The binder covered a patch of the target built mostly from β-strands and their connecting loops, where acidic side chains lay among tyrosines, a tryptophan and other nonpolar groups. The target was a cyclophilin-like domain-containing protein from Vibrionaceae, and the binder was a 122-residue nanobody. Every structure and outcome described here was computed, and none was measured at the bench.

Target sequence: MQIQFVFDDRTISATLNDTPSARDFVGQLPLILDLEDYAHIEKIAYLPNKLTQEGAPAGTSAKIGDISYYAPWGNLVVFYKEFGYAGGLIKLGEIESGIERFNSHRSMKVTIERVP

Starting nanobody: QVQLVESGGGLVQAGGSLRLSCAASGSIGSFYGVGWYRQAPGKQRELVAVITVYGVPVYADSVEGRSTISSDNAKNTVYLQLSSLKPEDTAVYYCNASDRSDRYTGRLKRYWGQGTQVTVSS

Predicted starting complex, target first:
């Protein structure tokens, strides 16, 4: 399933997993979010509704380009740097190309929607 | 309301070490992240180290291998150990805590200390 991140200057495509959590996320789209920088490794925004954790592993590791959900706080995460395993982290999918657009220490406004 | 108080700064010779402390008025374990930033004269404030909500520390490239961040949750204190100090490490070091804010905005609530000066002489 494909989604896109629409910025003021470009559109970035992403592919989502076929998982209960990812389908739950798609069910909330479209979303307009302010992505905040966190720890110079990721962009985050709270989701309006929490996602199901059905069938999700206890955690996962982060890779550059991963789109994830941090269940304890209910936020969407886009990683532009990697780090090791974290409990409560659920991968939803990944950015196809253009991850460098997220590598900024400033907040960024984005519309997230399904690809027509 | 959260208050953060830094200590441990000072003047040190190049190659030396310092341990900075940040005492918090609230529980350290309840924050989304706690860490250290620094600002040199004429420069923007930059990340030094943070203990992420995931429990994994993240370090700026400029201090990788020369710094260690840790916490003592019983004392609500975060520490930054700096070693092999260089003149370019001269800055005001600020403790920072990030917490959850309003769900609709998605923004983190950020708390800052007053800062502690670190000066590294050559």
């Amino acid at each position: 399933m494909q989604i896109q991140f629409v910025f003021d200057d470009r559109t970035i495509s992403a592919t989502l997993n076929d998982t209960p959590s990812a389908r739950d996320f798609v069910g909330q789209l479209p979303l307009i979010l302010d992505l905040e920088d966190y720890a110079h490794i990721e962009k985050i925004a709270y989701l309006p509704n929490k996602l199901t954790q059905e069938g999700a592993p206890a955690g996962t590791s982060a890779k550059i380009g991963d789109i994830s959900y941090y269940a304890p706080w209910g936020n969407l995460v886009v990683f532009y740097k990697e780090f090791g395993y974290a409990g409560g982290l659920i991968k939803l999918g990944e950015i196809e190309s253009g991850i460098e657009r997220f590598n900024s220490h400033r907040s960024m406004k984005v519309t997230i929607e399904r690809v027509p | 309301q959260v208050q953060l108080v830094e200590s441990g700064g000072g003047l040190v010779q190049a190659g030396g070490s310092l341990r900075l402390s940040c005492a918090a008025s609230g529980s350290i374990g309840s924050f989304y992240g706690v860490g250290w930033y620094r600002q040199a004269p004429g420069k923007q404030r930059e990340l030094v180290a943070v203990i992420t909500v995931y429990g994994v520390p993240v370090y700026a490239d400029s201090v990788e291998g020369r710094s260690t961040i840790s916490s003592d949750n019983a004392k609500n204190t975060v520490y930054l150990q700096l070693s092999s100090l260089k003149p370019e490490d001269t800055a005001v070091y600020y403790c920072n805590a990030s917490d959850r804010s309003d769900r609709y905005t998605g923004r983190l609530k950020r708390y800052w200390g007053q800062g502690t000066q670190v000066t590294v002489s050559s």

Residues are numbered sequentially along each chain, not by an antibody scheme. Mutations were always in the binder, and each variant was built on and compared with the template, the best design up to that point.

At the start, Tyr32 of CDR1 lay against the target's Tyr38, Ile44, Trp73 and Asn75. CDR2 covered the region around the target's Tyr38, Glu42, Tyr70 and Phe83, while CDR3 reached Glu36, Asp37, Ile44, Tyr46 and Trp73. The framework's Leu47 rested on the target's Ala39 and His40.

G106S, in CDR3, left predicted affinity about unchanged. The glycine had only grazed the target's Ala45 and Tyr46. Serine packed on Ala45, hydrogen-bonded to the backbone of Asp34 and paired its own backbone with that of Tyr46. New hydrogen bonds often just replace bonds to water, which may be why these brought no gain. The template was retained.

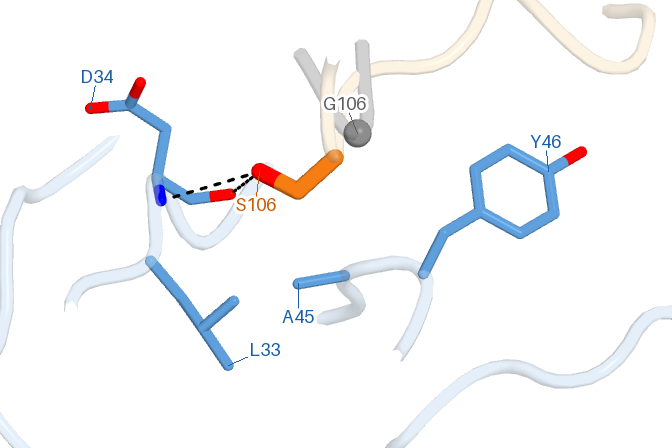
G106S near the target's Asp34, Ala45 and Tyr46, with the old side chain in gray, the new one in orange and target residues in blue. These views use one predicted model apiece and draw its polar contacts as dashes; the text goes by what most predictions agree on, which may be fewer bonds.

Y54F/D99E was predicted to diminish binding and was dropped. Tyr54 of CDR2 had packed among the target's Glu42, Tyr70, Phe83 and Ala86 and hydrogen-bonded to Glu42, whereas Asp99 of CDR3 only brushed Trp73. The variant could not be placed reliably on the target. Losing the hydroxyl that served Glu42 was a plausible cause, though the longer acid at 99 could have contributed.

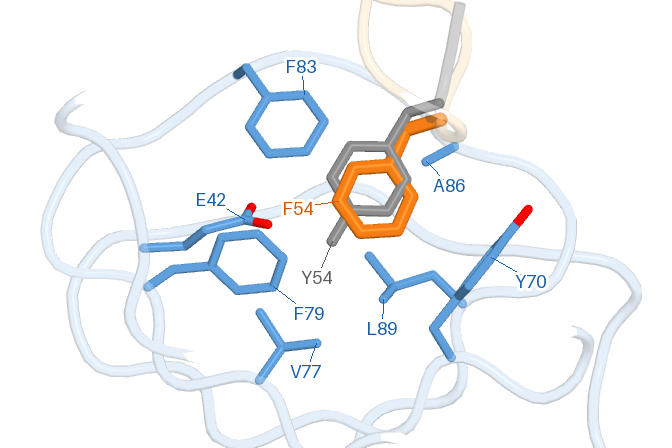
Y54F among the target's Glu42, Tyr70, Phe79, Phe83 and Ala86.

With G33R/T52F, the modelled interface deteriorated sharply, and no dependable arrangement emerged. Gly33 of CDR1 had been just within reach of the target's Tyr38, and Thr52 of CDR2 had packed on it. Placing two bulky side chains beside that ring probably crowded it, although either might have been enough.

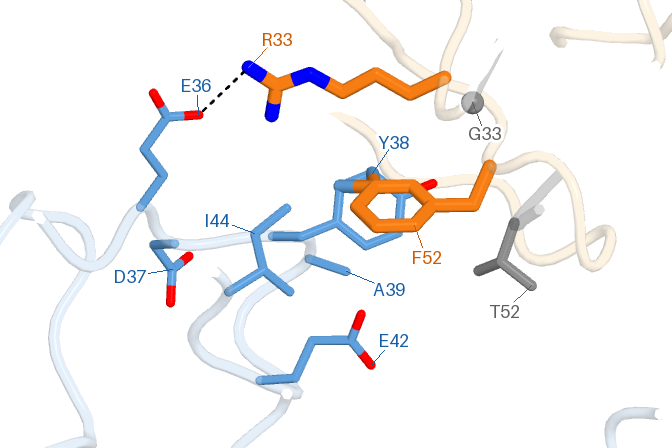
T52F and G33R near the target's Tyr38, Ala39, Glu42 and Ile44.

V50Y/L108M was predicted to boost binding and became the template. In CDR2, Val50 had touched the target's Ala39, and tyrosine reached Tyr38 as well. In CDR3, Met108 kept the leucine's packing on Ile44, added Tyr38 and made a backbone hydrogen bond to Glu36. The binder's Val58 also gained contact with the target's Phe83. Fuller burial of Tyr38 could explain the gain, but neither mutation could be credited alone.

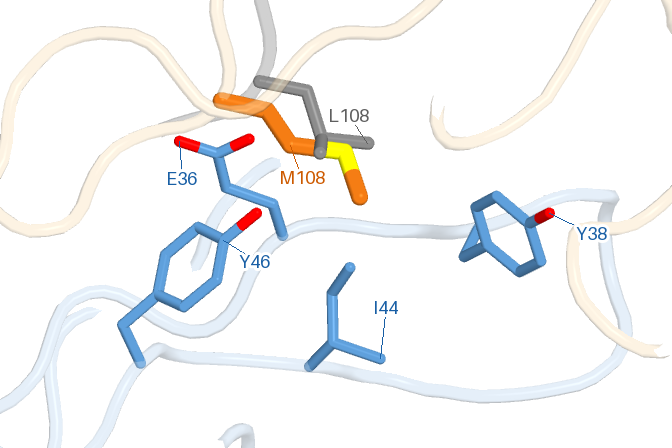
L108M beside the target's Glu36, Tyr38, Ile44 and Tyr46.

Predicted affinity decreased steeply with Y32L/Y54W, which had no trustworthy binding geometry. Tyr32 had packed broadly around the target's Tyr38, Ile44 and Trp73 and hydrogen-bonded to Asn75, while Tyr54 had bonded to Glu42. Leucine lacks the flat ring, and tryptophan is larger and holds its polar group in a different place, so both sites may have lost their fit.

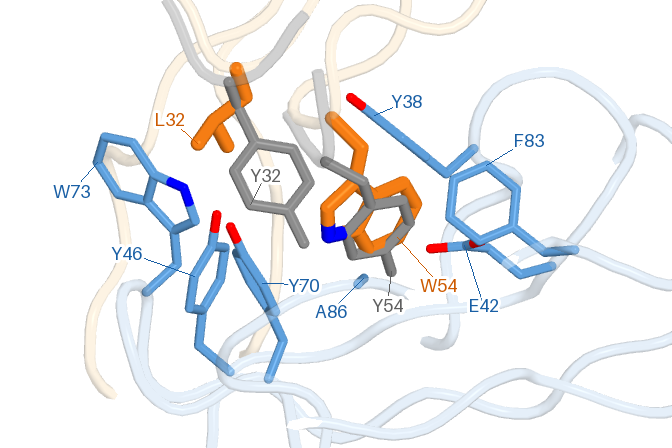
Y54W and Y32L with the target's Tyr38, Glu42, Tyr70, Trp73 and Phe83.

I51L, in CDR2, was predicted to be harmless but no help, and was not kept. Both isomers made only glancing contact with the target's Tyr38, as would suit a side chain facing the nanobody's core. The binder's Tyr32 stopped packing on the target's Asn75, with no evident cost.

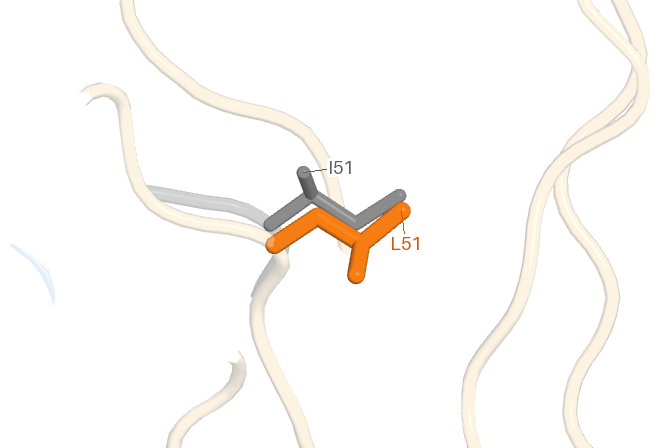
I51L, with no target residue close enough to be drawn.

T52Q/R107M was predicted to be very harmful, leaving the binder's placement uncertain. Thr52 had sat against the target's Tyr38, and in this template Arg107 of CDR3 formed a salt bridge with Asp34. Methionine cannot pair with an acid, and glutamine may have been too long for the space beside Tyr38. The two effects could not be separated.

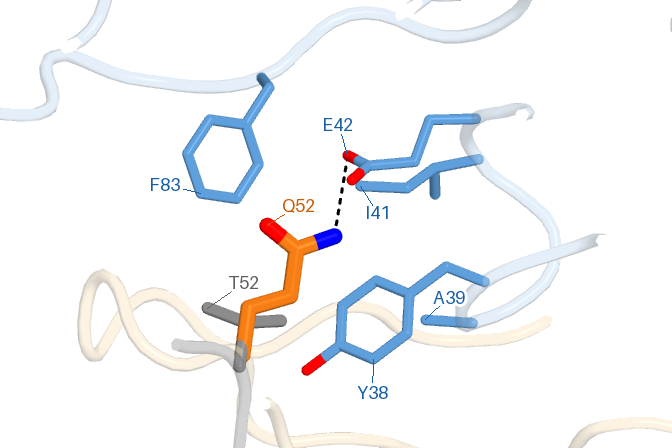
T52Q near the target's Tyr38, Ala39, Ile41 and Glu42.

G33V/Y54N was also predicted to diminish binding greatly, with no reliable model of the complex. Valine added a branched side chain where glycine had skimmed the target's Tyr38. Asparagine can form hydrogen bonds, but it was probably too short to replace Tyr54 against Glu42, Tyr70 and Phe83. Crowding at one site, a cavity at the other, or both could account for the loss.

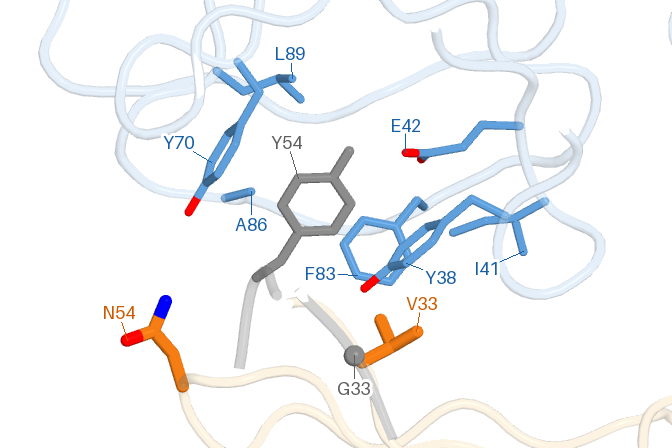
Y54N and G33V, laid onto the template's pose, near the target's Tyr38, Glu42, Tyr70 and Phe83.

R100Y, in CDR3, greatly improved the modelled interface and was carried forward. Arginine had packed on the target's Tyr46 and Trp73. Tyrosine kept that packing and extended it to Ile44 and Asn75. Its backbone hydrogen-bonded to Tyr46, and its hydroxyl bonded to the backbone of that same residue.

Nearby, the binder's Arg103 gained packing on the target's Tyr46 and a hydrogen bond to the backbone of Trp73, while Met108 lost contact with Ile44 and Tyr32 with Asn75. Because this mutation came alone, the gain belonged to it. A rigid ring with a polar tip apparently suited this aromatic site better than a flexible, charged chain.

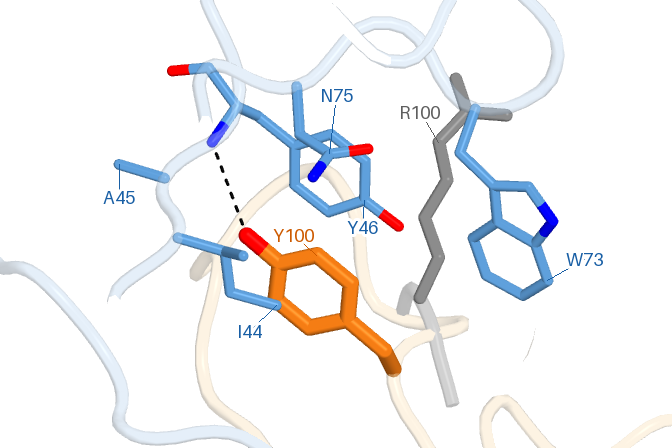
R100Y among the target's Ile44, Ala45, Tyr46, Trp73 and Asn75.

Y100L decreased predicted affinity, so tyrosine stayed. Leucine still packed on the target's Tyr46 and Trp73 and kept its own backbone bond to Tyr46, but it lost Ile44, Asn75 and the bond made by the hydroxyl. The binder's Met108 regained the target's Ile44 without making up the difference. Nonpolar bulk alone therefore seemed insufficient here.

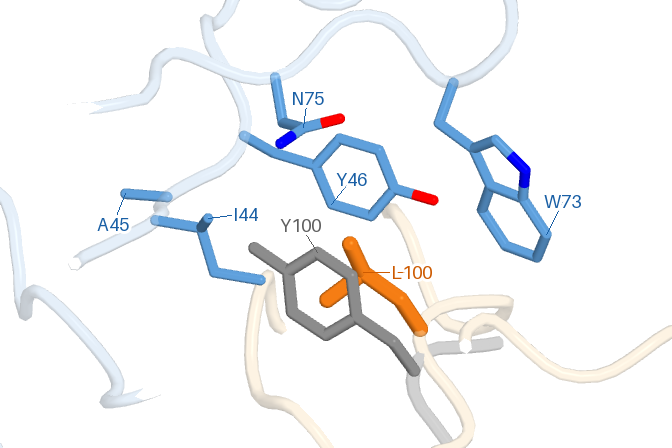
Y100L with the target's Ile44, Tyr46, Trp73 and Asn75.

The modelled interface deteriorated markedly with Y50W/S101Y. Trp50 hydrogen-bonded to the target's Tyr38 but gave up the packing on Tyr38 and Ala39. In CDR3, Ser101 had scarcely met Trp73, whereas Tyr101 packed on Ala45 and Tyr46 and bonded to the backbone of Ala45. The binder's Arg103 also reached the backbone of the target's Leu47. However, Tyr100 lost its packing on Ile44 and its hydrogen bonds with Tyr46, suggesting that the new contacts displaced better ones.

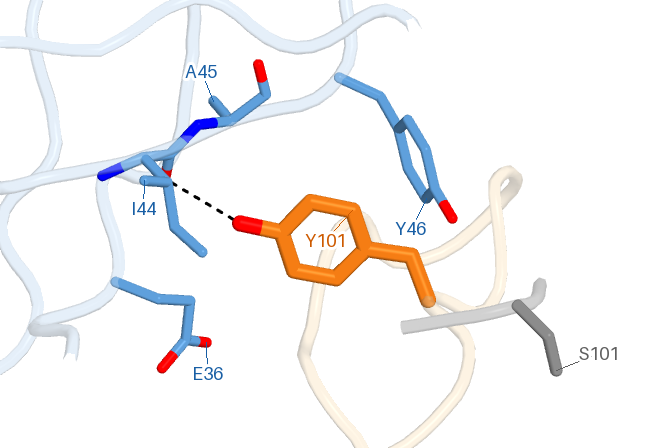
S101Y, with the template laid onto the variant's pose, near the target's Ile44, Ala45 and Tyr46.

D102E/R110I, both in CDR3, made little difference to predicted binding and was set aside. Either acid at 102 stayed at the fringe of the target's Tyr46. Isoleucine lost Arg110's hydrogen bond to the backbone of Asp37 and found no lasting contact. Elsewhere, the binder's Ser98 packed on the target's Tyr38, and Met108 made a backbone bond to Glu36. The arginine's bond was apparently dispensable, or these gains offset it.

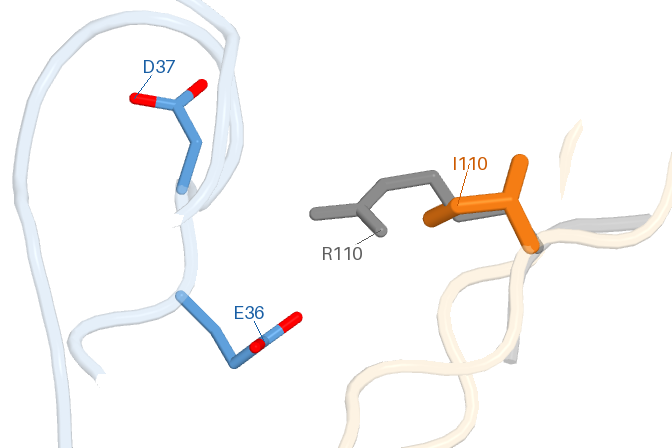
R110I near the target's Glu36 and Asp37.

V56A/S98D was predicted to be helpful and became the new template. In CDR2, alanine packed on the target's Phe83, as valine had. In CDR3, serine had been marginally in touch with Tyr38, and aspartate had no persistent partner on the target. The contacts did not explain the improvement or show which mutation produced it.

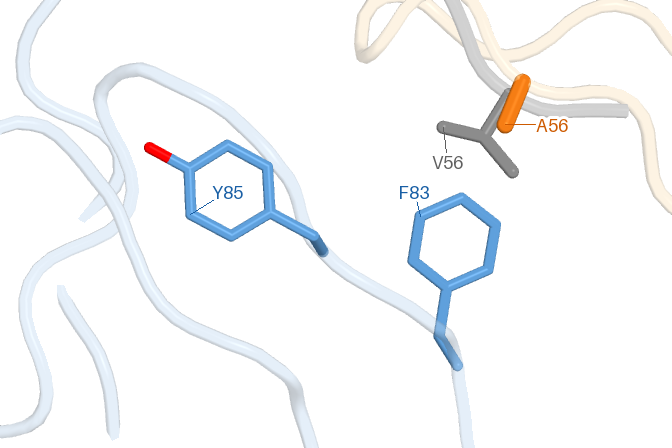
V56A beside the target's Phe83 and Tyr85.

Predicted affinity increased with Y50V/M108I, and both mutations were adopted. Restoring the original valine removed packing on the target's Tyr38 and left only a faint touch on Ala39. Ile108 packed on Glu36, as methionine had, but no longer on Tyr38. A stiffer, β-branched residue may have steadied CDR3, though the contacts gave no reason for the gain. Tyr50 was evidently not required in this background, despite arriving in a favorable pair.

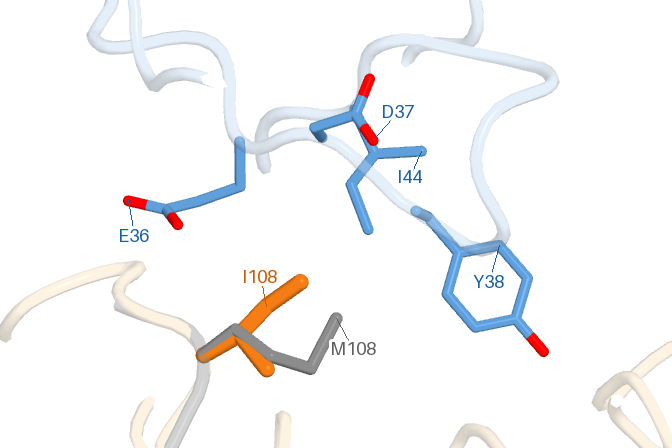
M108I near the target's Glu36, Asp37, Tyr38 and Ile44.

Y32R/Y100H was predicted to weaken binding severely. Arg32 preserved most of the tyrosine's contacts, including the hydrogen bond to the target's Asn75, but lost the packing on Tyr70 seen in this template. His100 packed on Tyr46 and Trp73 and hydrogen-bonded to Tyr46, yet lost Ile44, Asn75 and the backbone-mediated bonds. The binder's Arg107 also lost its salt bridge, by then with the target's Glu36. Ile108 shifted from Glu36 to Ile44, and Val50 settled on Ala39. Both replacements probably filled this aromatic region less well than tyrosine.

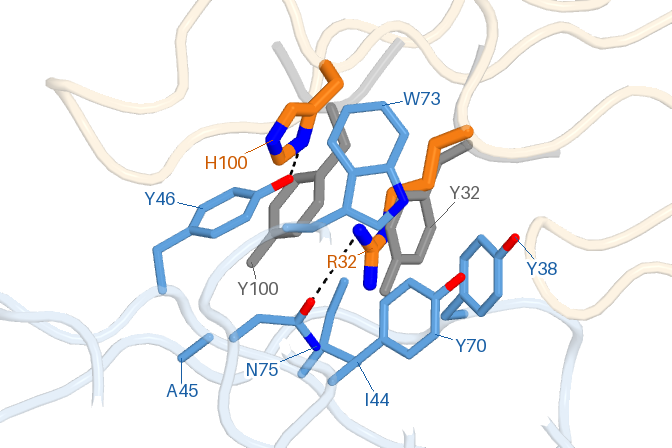
Y32R and Y100H among the target's Tyr38, Ile44, Tyr46, Tyr70, Trp73 and Asn75.

Y32F/G106S left the modelled interface about as good as before, and the template stood. Phe32 kept the backbone bond to the target's Tyr38 and the packing on Tyr38, Ile44 and Trp73, while losing Tyr70 and the bond to Asn75. Ser106 bonded to the backbone of Tyr46, which glycine had only skimmed, and Ile108 gained a backbone bond to Glu36. Since G106S had earlier been neutral alone, the ring at 32 seemed to matter more than its hydroxyl.

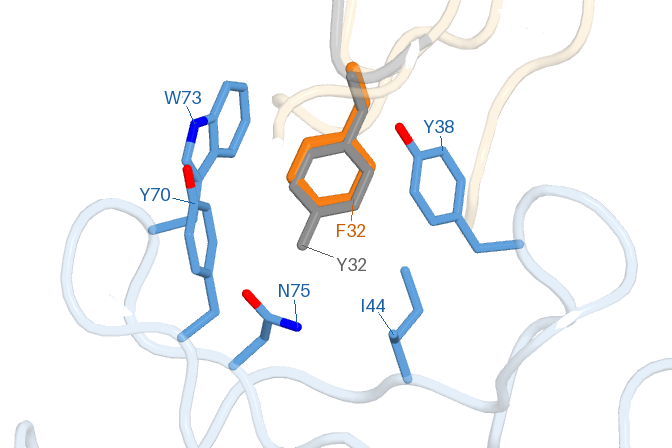
Y32F with the target's Tyr38, Ile44, Tyr70, Trp73 and Asn75.

Y54F/Y100I caused a large decrease in predicted affinity and yielded no credible docked structure. Tyr54, which now also touched the target's Phe79, lost the hydroxyl that bonded to Glu42. Isoleucine at 100 offered neither the ring that had spanned Ile44, Tyr46 and Trp73 nor the hydroxyl for the backbone of Tyr46. Two anchors were probably weakened at once.

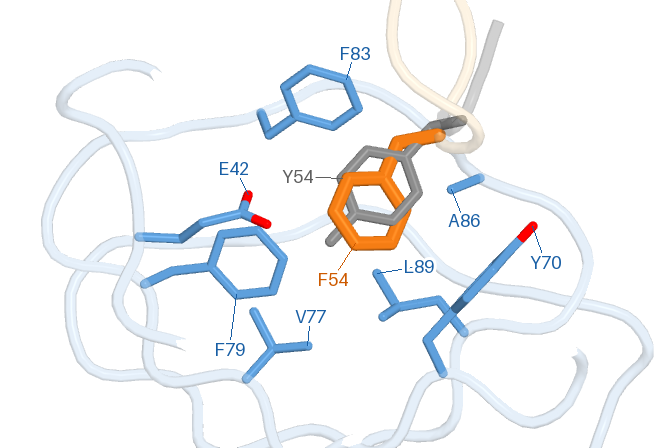
Y54F near the target's Glu42, Tyr70, Phe79, Phe83 and Ala86.

Y100L/I108L was predicted to be strongly harmful. This time Leu100 reached the target's Ile44 as well as Tyr46 and Trp73, but it again lacked contact with Asn75 and the side-chain bond to the backbone of Tyr46. Leu108 packed on Glu36, as isoleucine had. The earlier result for Y100L alone pointed to position 100 for part of the loss, and the contacts did not explain why this loss was larger.

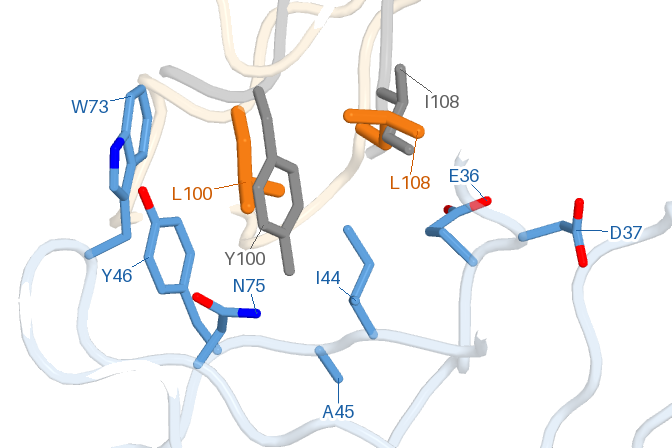
Y100L and I108L with the target's Glu36, Ile44, Tyr46, Trp73 and Asn75.

The best design overall was the template produced by Y50V/M108I, which differed from the start by V56A/S98D/R100Y/L108I. Its predicted binding was far better than that of the starting nanobody, and its interface was modelled with confidence.

Final nanobody: QVQLVESGGGLVQAGGSLRLSCAASGSIGSFYGVGWYRQAPGKQRELVAVITVYGAPVYADSVEGRSTISSDNAKNTVYLQLSSLKPEDTAVYYCNADDYSDRYTGRIKRYWGQGTQVTVSS

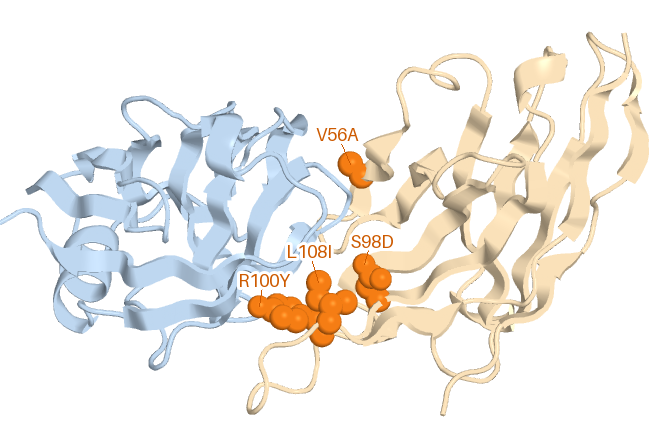
The whole final complex, with the target in pale blue, the binder in pale orange and the side chains that differ from the start as orange spheres.

The predictions favored a binder that met this target with aromatic rings at positions 32, 54 and 100. The clearest preference was for Tyr100, whose ring packed among the target's Ile44, Tyr46 and Trp73 and whose hydroxyl reached the backbone of Tyr46. At 32, tyrosine or phenylalanine served against the target's Tyr38, Ile44 and Trp73. At 54, tyrosine combined packing on the target's Tyr70, Phe79 and Phe83 with a hydrogen bond to Glu42. Every replacement there fared worse, although each came with a second mutation.

Around these anchors, the models favored compact side chains: glycine at 33 and threonine at 52 beside the target's Tyr38, valine at 50, alanine at 56 and isoleucine at 108, with aspartate at 98. All of these preferences rested on paired mutations, as did the case for keeping Arg107 near the target's Asp34 and Glu36. Positions 51, 102, 106 and 110 tolerated the changes tried. The predictions argued against crowding the target's Tyr38, putting aliphatic side chains in place of the anchoring rings, and adding contacts that pulled the binder's Tyr100 away from the target's Tyr46.